Shaping a minibinder for a cyanobacterial HEAT repeat protein

How can a small helical protein cover a surface where oily and charged side chains lie close together? The target, a HEAT repeat domain-containing protein from Cyanophyceae, presents Ile46, Met111, Trp145 and Tyr170 among acids such as Asp50 and Asp81 and bases such as Lys85 and Arg110. Covering a nonpolar patch is generally favorable, but shutting a charge away from water without a partner is costly. All structures and binding effects here are computed, and none is measured by experiment.

Target sequence: MSENSLQTIFRKIKEGMASTEWLRYEVDSNALVKALKEAPTDHARIILCDVLGWRHEKRAVPIIINMLENDSFKVRSSAADALAKIGDPTSGNALLHRLELPEPKISVRRMLLAALGAVDCQEAIPLLIEYLQNPDPSQRGSAAWSLGEMRATEALQKLENALRSERSQYPRERMIEAIRKIKE

Starting binder, 68 residues: MIELIKKIKKLIKEVQKTEPAYAADLYKILEKLQKGEINEKEAKKKLKDLANETYSIGFKEVVKKFLK

Each step makes one or more swaps in the current lead, initially the starting binder, and is compared with that lead. Swaps always refer to binder residues, and their partners across the interface belong to the target.

Step 1. Binder Ala21, in helix 2, rests on target Met111 and hydrogen-bonds to Arg110 through its backbone. Glu61, in helix 4, forms a salt bridge with target Arg24. How does predicted affinity change with p.Ala21Ile + p.Glu61Tyr? Prediction: It holds about steady, and the lead is unchanged. Ile21 keeps the old contacts and adds target Asp81 and Ala114, while Tyr61 finds no lasting partner. Extra packing may offset the lost salt bridge, though the pairing hides each swap's effect.

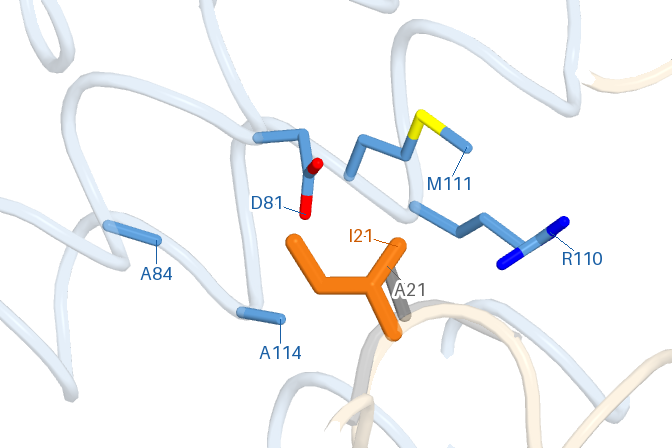
The p.Ala21Ile swap near target Asp81, Arg110, Met111 and Ala114, with the old side chain gray, the new one orange and target residues blue. Here and below, any dashes link polar atoms that lie close in one sampled model; some don't hold up in repeat predictions, and the text doesn't count them.

Step 2. Binder Ser56, in a loop, hydrogen-bonds to target Lys85. Is the target expected to be bound less tightly after p.Ser56Phe? Prediction: Yes, less tightly, so the swap is dropped. The complex cannot be modelled reliably. Other variants lose this hydrogen bond without penalty, so the likelier trouble is fitting a bulky ring into polar surroundings.

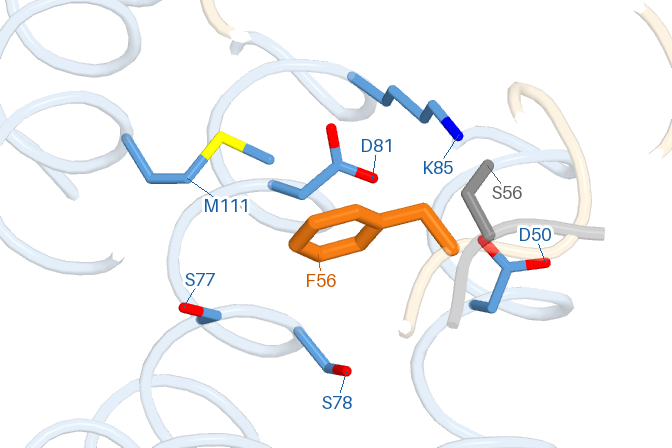
The p.Ser56Phe swap near target Asp50, Ser78, Asp81 and Lys85.

Step 3. Binder Ala24, in helix 2, lies against target Ser138 and Tyr170. True or false: p.Ala24His strengthens predicted binding. Prediction: False; binding is essentially unchanged, and alanine stays. His24 touches the same residues, and binder Gln16 gains a hydrogen bond to target Arg174. The site apparently accommodates a flat ring without rewarding it.

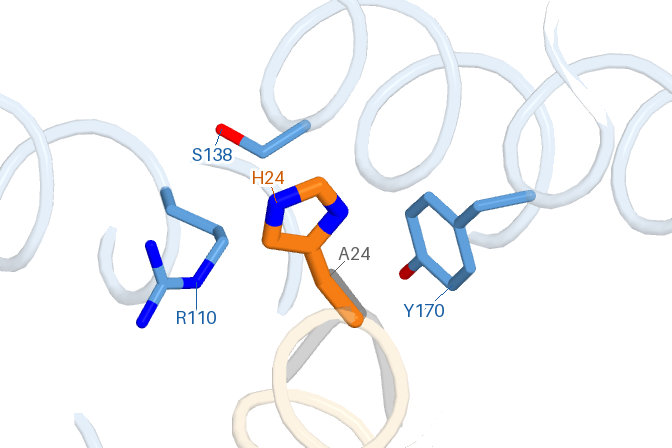
The p.Ala24His swap beside target Arg110, Ser138 and Tyr170.

Step 4. Binder Glu31, farther along helix 2, leans on target Gln169 and hydrogen-bonds to its backbone. Is modelled binding better after p.Glu31Val, or not? Prediction: It is worse, and Glu31 is retained. No dependable arrangement of the complex emerges. Valine is short, cannot make the side-chain hydrogen bond and suits helices poorly, any of which could contribute.

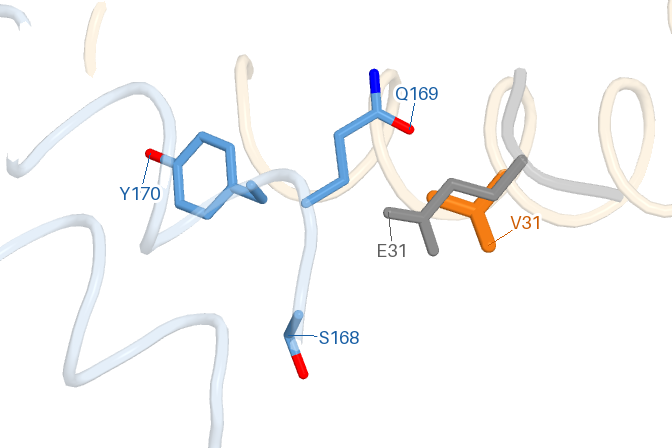
The p.Glu31Val swap beside target Ser168, Gln169 and Tyr170.

Step 5. Binder Tyr22, in helix 2, covers target Met111. Does p.Tyr22Glu make the binder less effective in the computed complex? Prediction: No; it is about equally effective, and the lead stands. Glu22 loses the Met111 contact and sits near the like charge of target Asp81. Elsewhere, binder Pro20 gains a backbone hydrogen bond to target Tyr170, while Ser56 loses its bond to target Lys85. These changes may roughly cancel.

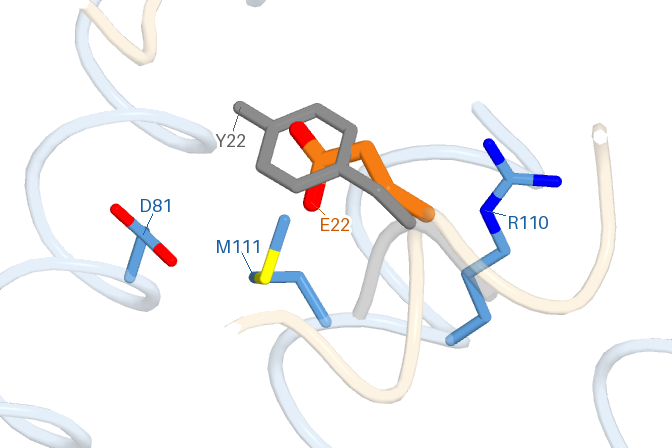
The p.Tyr22Glu swap near target Asp81, Arg110 and Met111.

Step 6. Binder Gln16, in helix 1, touches target Trp145 and Arg174. Glu19, in the following loop, pairs with target Lys85 but also lies near the negative Asp81. Do the predictions support prioritizing p.Gln16Val + p.Glu19His? Prediction: Yes; binding improves, and this becomes the current lead. Val16 rests on target Arg174, and His19 only grazes Lys85. The binder's helix 2 gains contacts: Pro20 hydrogen-bonds through its backbone to target Tyr170, Ala23 touches that tyrosine, and Ala21 lies against target Arg110. Binder Tyr55 leaves target Ile46, and Ser56 releases target Lys85. Relief of repulsion near Asp81 may help the helix settle, but neither swap is tested alone.

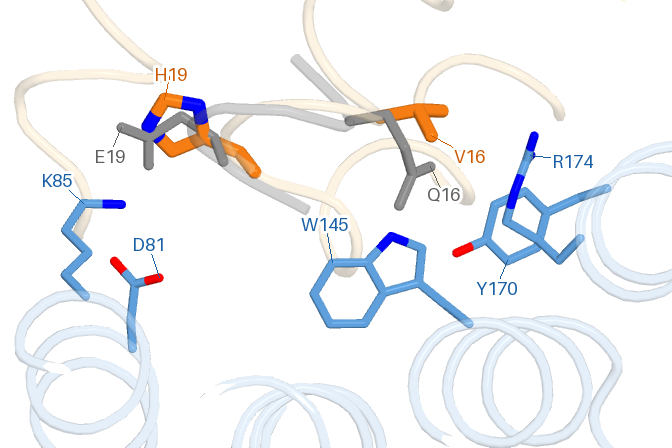
The p.Gln16Val + p.Glu19His swaps near target Asp81, Lys85, Trp145 and Arg174.

Step 7. Binder Ala24 still meets target Ser138 and Tyr170, while Gly58, in helix 4, brushes target Arg24 and Asp50. What happens to predicted affinity with p.Ala24Val + p.Gly58Glu? Prediction: It falls, and both swaps are discarded. Val24 adds contact with target Arg110, Glu58 forms a salt bridge with target Lys85, and binder Tyr27 gains a hydrogen bond to target Arg174. However, binder Ala23 comes off target Tyr170. Valine's branching close to the backbone may shift the helix, although either swap could be responsible.

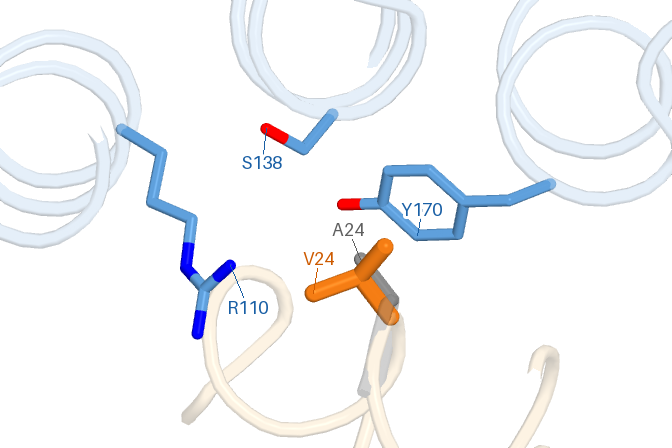
The p.Ala24Val swap beside target Arg110, Ser138 and Tyr170.

Step 8. Binder Lys7, in helix 1, has no persistent contact with the target. Will modelled binding be looser after p.Lys7Arg? Prediction: No, it is about equally tight, and Lys7 stays. Arg7 also finds no partner. Exchanging one positive side chain for another away from the interface presumably changes little.

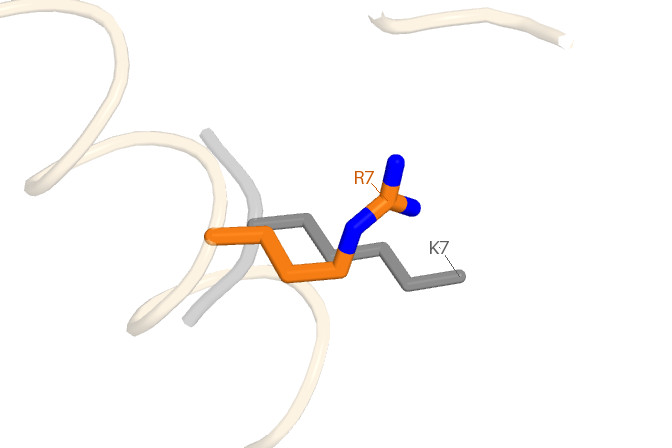
The p.Lys7Arg swap, with no target residue close enough to be drawn.

Step 9. Binder Ala23, in helix 2, touches target Tyr170, and the loop residue Tyr55 lies on target Phe73 and Lys74. True or false: p.Ala23Thr + p.Tyr55Asn strengthens predicted binding. Prediction: False; binding gets much weaker, and the pair is set aside. Thr23 touches and hydrogen-bonds to target Tyr170, while Asn55 trades the old partners for target Ile46. Binder Pro20 loses its backbone bond to Tyr170, and Ala21 no longer rests on target Arg110. The new hydrogen bond may come at the expense of the helix's fit, but Asn55 could also carry the cost.

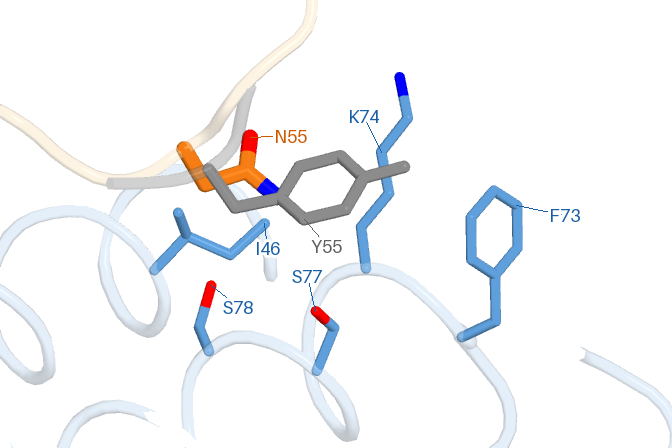
The p.Tyr55Asn swap near target Ile46, Phe73 and Lys74.

Step 10. Binder Pro20, at the start of helix 2, sits on target Trp145 and bonds through its backbone to Tyr170. Ala24 meets target Ser138 and Tyr170. Is computed binding better after p.Pro20Phe + p.Ala24Leu, or not? Prediction: It is far worse, so the lead remains. The binder's placement becomes uncertain, leaving no contacts to interpret. Enlarging both residues on one helix face may cause crowding, and losing proline's rigid ring may loosen the start of the helix.

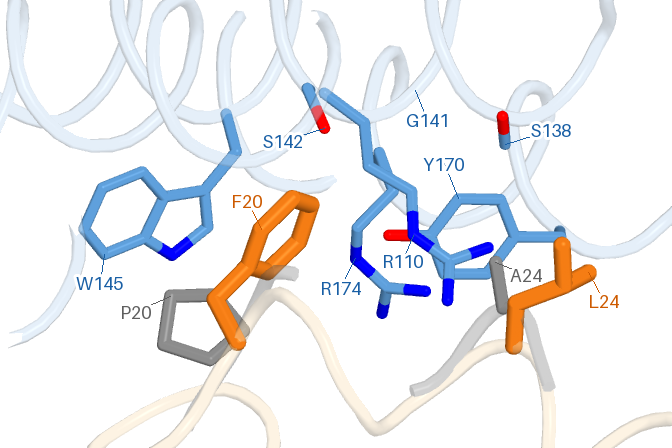
The p.Pro20Phe + p.Ala24Leu swaps near target Ser138, Trp145 and Tyr170.

Step 11. Binder Ala21 lies against target Arg110 and Met111, with a backbone bond to Arg110, and Tyr22 also covers Met111. Is p.Ala21Ser + p.Tyr22Lys expected to make the binder less effective? Prediction: Yes, less effective, and neither swap is kept. Ser21 preserves alanine's contacts, but Lys22 hardly reaches target Met111, and binder Ala23 loses target Tyr170. A hydroxyl beside the oily methionine, or a positive charge near Arg110, could be unfavorable; this pair cannot distinguish them.

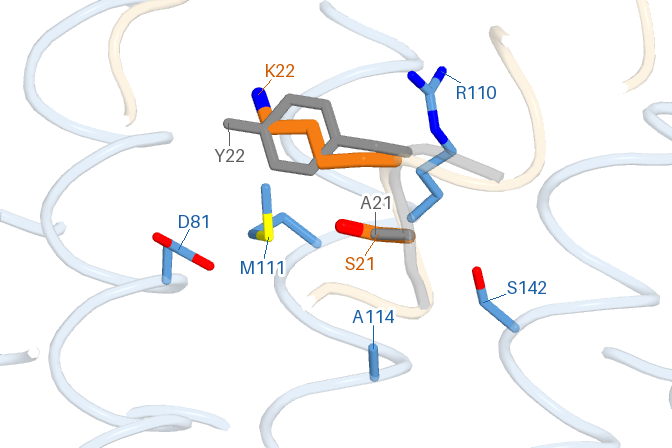
The p.Ala21Ser + p.Tyr22Lys swaps near target Asp81, Arg110 and Met111.

Step 12. Binder Tyr55 lies on target Phe73 and Lys74, and Gly58 brushes target Arg24 and Asp50. On predicted binding, does p.Tyr55Gln + p.Gly58Glu deserve priority? Prediction: There is no particular reason to choose it; binding is about the same, and the lead holds. Gln55 keeps target Lys74, and Glu58 again bridges to Lys85. An aromatic ring seems dispensable at position 55. The tolerance of Glu58 here also casts suspicion on Val24 in step 7, without proving the case.

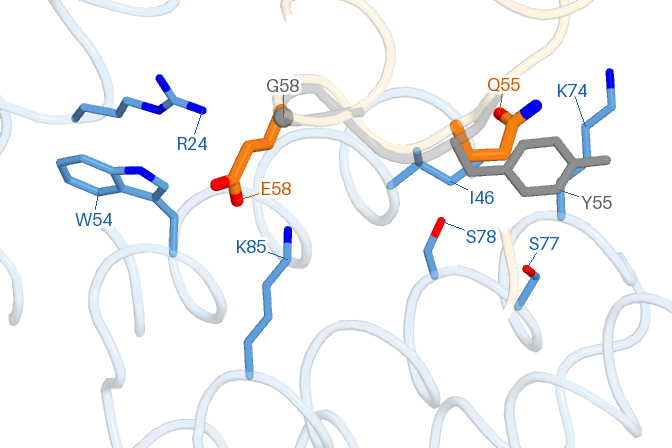
The p.Tyr55Gln + p.Gly58Glu swaps near target Arg24, Ile46, Lys74 and Lys85.

Step 13. In the binder's helix 2, Glu31 leans on target Gln169 and Gln34 just reaches it. Describe the change in predicted affinity from p.Glu31Arg + p.Gln34Lys. Prediction: Affinity falls, and the old residues stay. Neither new side chain holds a target contact, although binder Tyr55 regains target Ile46. Together with step 4, this suggests that the loop bearing target Gln169 prefers a hydrogen-bond acceptor at binder position 31.

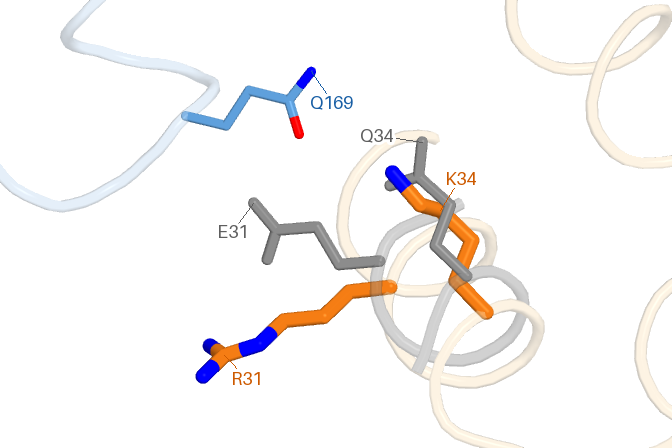
The p.Glu31Arg + p.Gln34Lys swaps beside target Gln169.

Step 14. Binder Pro20 engages target Trp145 and Tyr170, and Asp25, in helix 2, forms a salt bridge with target Arg110. Will predicted binding be less tight after p.Pro20Phe + p.Asp25Arg? Prediction: Yes, much less tight, and the pair is dropped. No trustworthy binding geometry is found. Arginine would put a positive charge opposite target Arg110, a plausible penalty. Phe20 is also suspect, since it is shared with step 10, but it never appears alone.

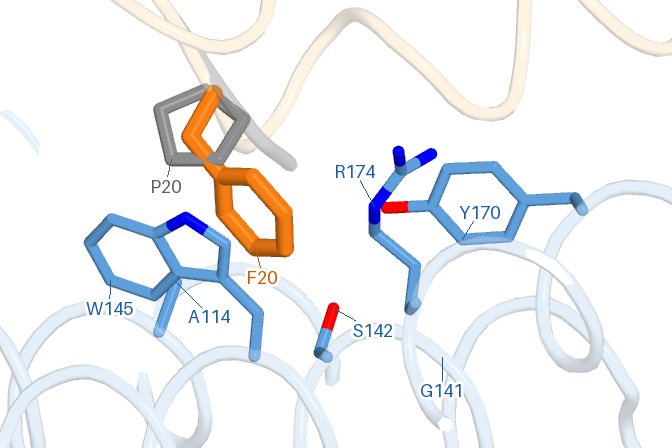
The p.Pro20Phe swap near target Ser142, Trp145, Tyr170 and Arg174.

Step 15. Binder Ala21 nestles against target Arg110 and Met111. Ile57, in helix 4, rests on target Thr20 and Asp50 and hydrogen-bonds to Asp50 through its backbone. True or false: p.Ala21Tyr + p.Ile57Lys improves computed binding. Prediction: False; binding is far weaker, and the lead is kept. The model cannot place the binder with confidence. Tyrosine may be too large for a site that accepts isoleucine, and lysine may bury its charge in a partly nonpolar patch. Either would fit the result.

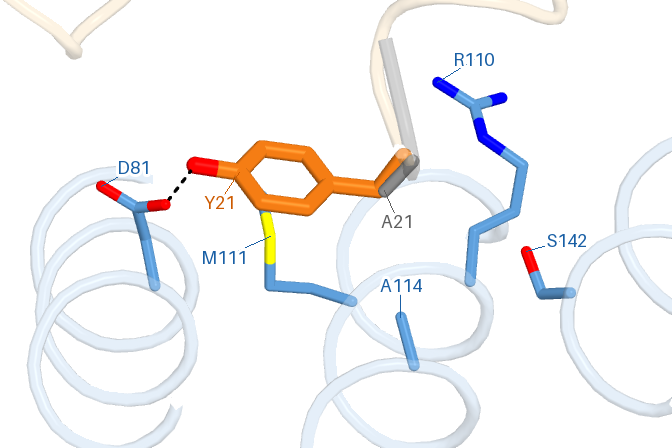
The p.Ala21Tyr swap near target Asp81, Arg110, Met111 and Ala114.

Step 16. Binder Tyr55 still lies on target Phe73 and Lys74, and Ile57 on target Thr20 and Asp50. Is modelled binding better after p.Tyr55Gln + p.Ile57Met, or not? Prediction: Better, yes, and this becomes the current lead. Gln55 touches target Ile46 and Lys74. Met57 keeps isoleucine's contacts, including the backbone bond, and extends to target Val51, while binder Ala21 eases off target Arg110. Methionine's longer, flexible chain may fill the patch more fully. The neutral result with Gln55 in step 12 points toward Met57, though neither swap is isolated.

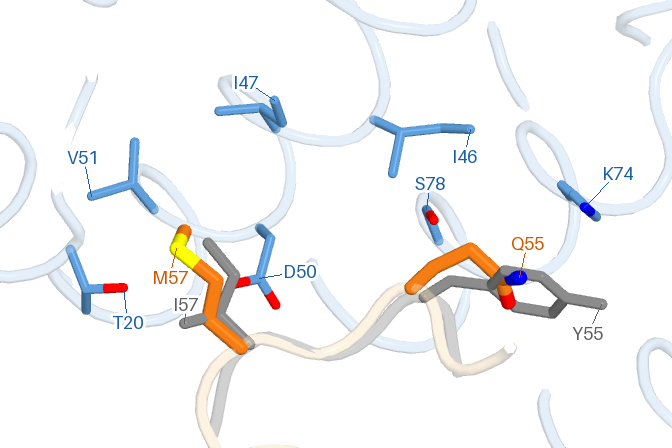
The p.Tyr55Gln + p.Ile57Met swaps near target Thr20, Ile46, Asp50, Val51 and Lys74.

Step 17. Binder Ala24 remains against target Ser138 and Tyr170. Does p.Ala24Glu make the binder less effective, as modelled? Prediction: Yes, far less effective, so alanine is retained. Glu24 touches the same residues, and binder Ala21 returns to target Arg110, so the contacts alone do not explain the drop. Since histidine is tolerated in step 3, size is an unlikely sole cause. Glu24 forms no salt bridge, and burying its unpaired charge may be the cost.

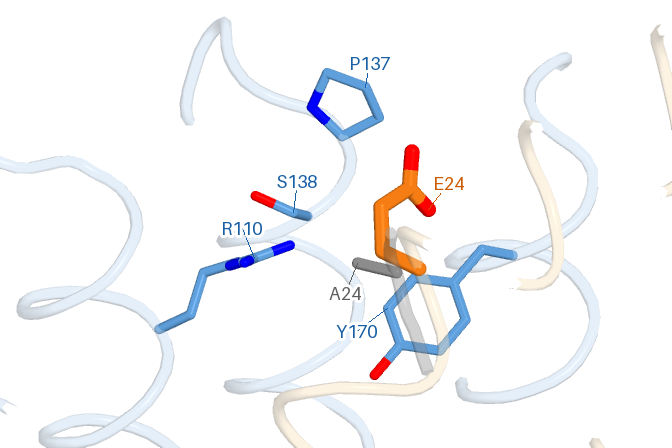
The p.Ala24Glu swap near target Arg110, Ser138 and Tyr170.

Step 18. Binder Tyr22 covers target Met111. Going by predicted binding, should p.Tyr22Glu be prioritized in the current lead? Prediction: Yes; binding rises, and the swap is carried forward. Glu22 lies near target Asp81, as in step 5, but now keeps contact with Met111, and binder Ala21 regains target Arg110. With binder Glu19 replaced, another acid near Asp81 may be easier to accommodate. That is an inference, since the lead has changed elsewhere too, but the same swap clearly fares differently in different backgrounds.

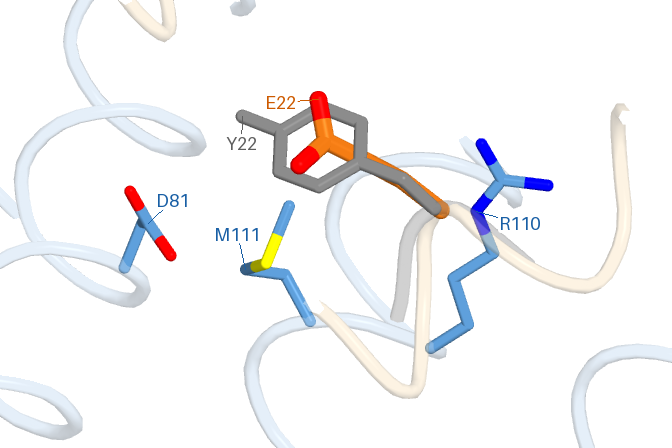
The p.Tyr22Glu swap beside target Asp81, Arg110 and Met111.

The best design overall carries p.Gln16Val + p.Glu19His + p.Tyr22Glu + p.Tyr55Gln + p.Ile57Met. Its predicted binding is far better than the starting binder's, and its interface is modelled with confidence.

Final binder: MIELIKKIKKLIKEVVKTHPAEAADLYKILEKLQKGEINEKEAKKKLKDLANETQSMGFKEVVKKFLK

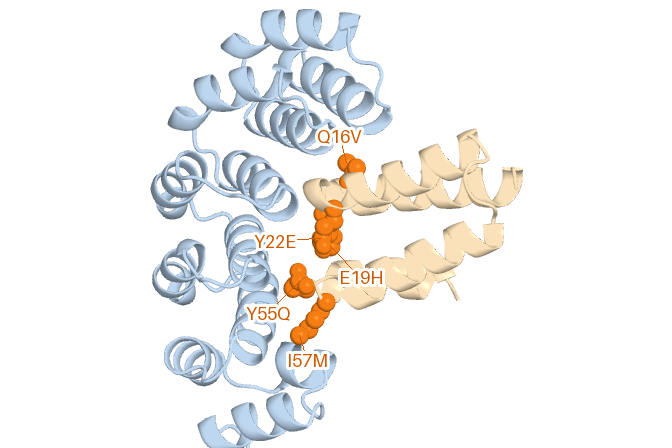
The whole final complex, with the target pale blue, the binder pale orange and side chains that differ from the start shown as orange spheres.

What does this target want from a binder? The predictions favor a closely seated helix 2, with Pro20 on target Trp145 and Tyr170, a small nonpolar Ala21 against target Arg110 and Met111, and Ala24 against target Ser138 and Tyr170. Polar partners accompany this core: binder Asp25 pairs with target Arg110, Tyr27 hydrogen-bonds to target Glu173 and Arg174, and Glu31 and Gln34 hydrogen-bond to target Gln169. Binder Val16 rests on target Arg174, and Glu22 is favored beside target Met111 in the background that carries His19.

On the other patch, the predictions favor a flexible, nonpolar Met57 against target Thr20, Ile47 and Asp50, together with Gln55 on target Ile46 and Lys74. Binder Glu61 keeps its salt bridge to target Arg24.

The clearest things to avoid in the binder, as modelled, are glutamate at 24, phenylalanine at 56 and valine at 31. Paired swaps also advise caution with large rings at 20 or 21, branched side chains at 23 or 24, and positive charges at 22, 25, 31, 34 or 57. An added hydrogen bond or salt bridge does not by itself improve predicted binding, particularly when helix 2 loses contacts in exchange.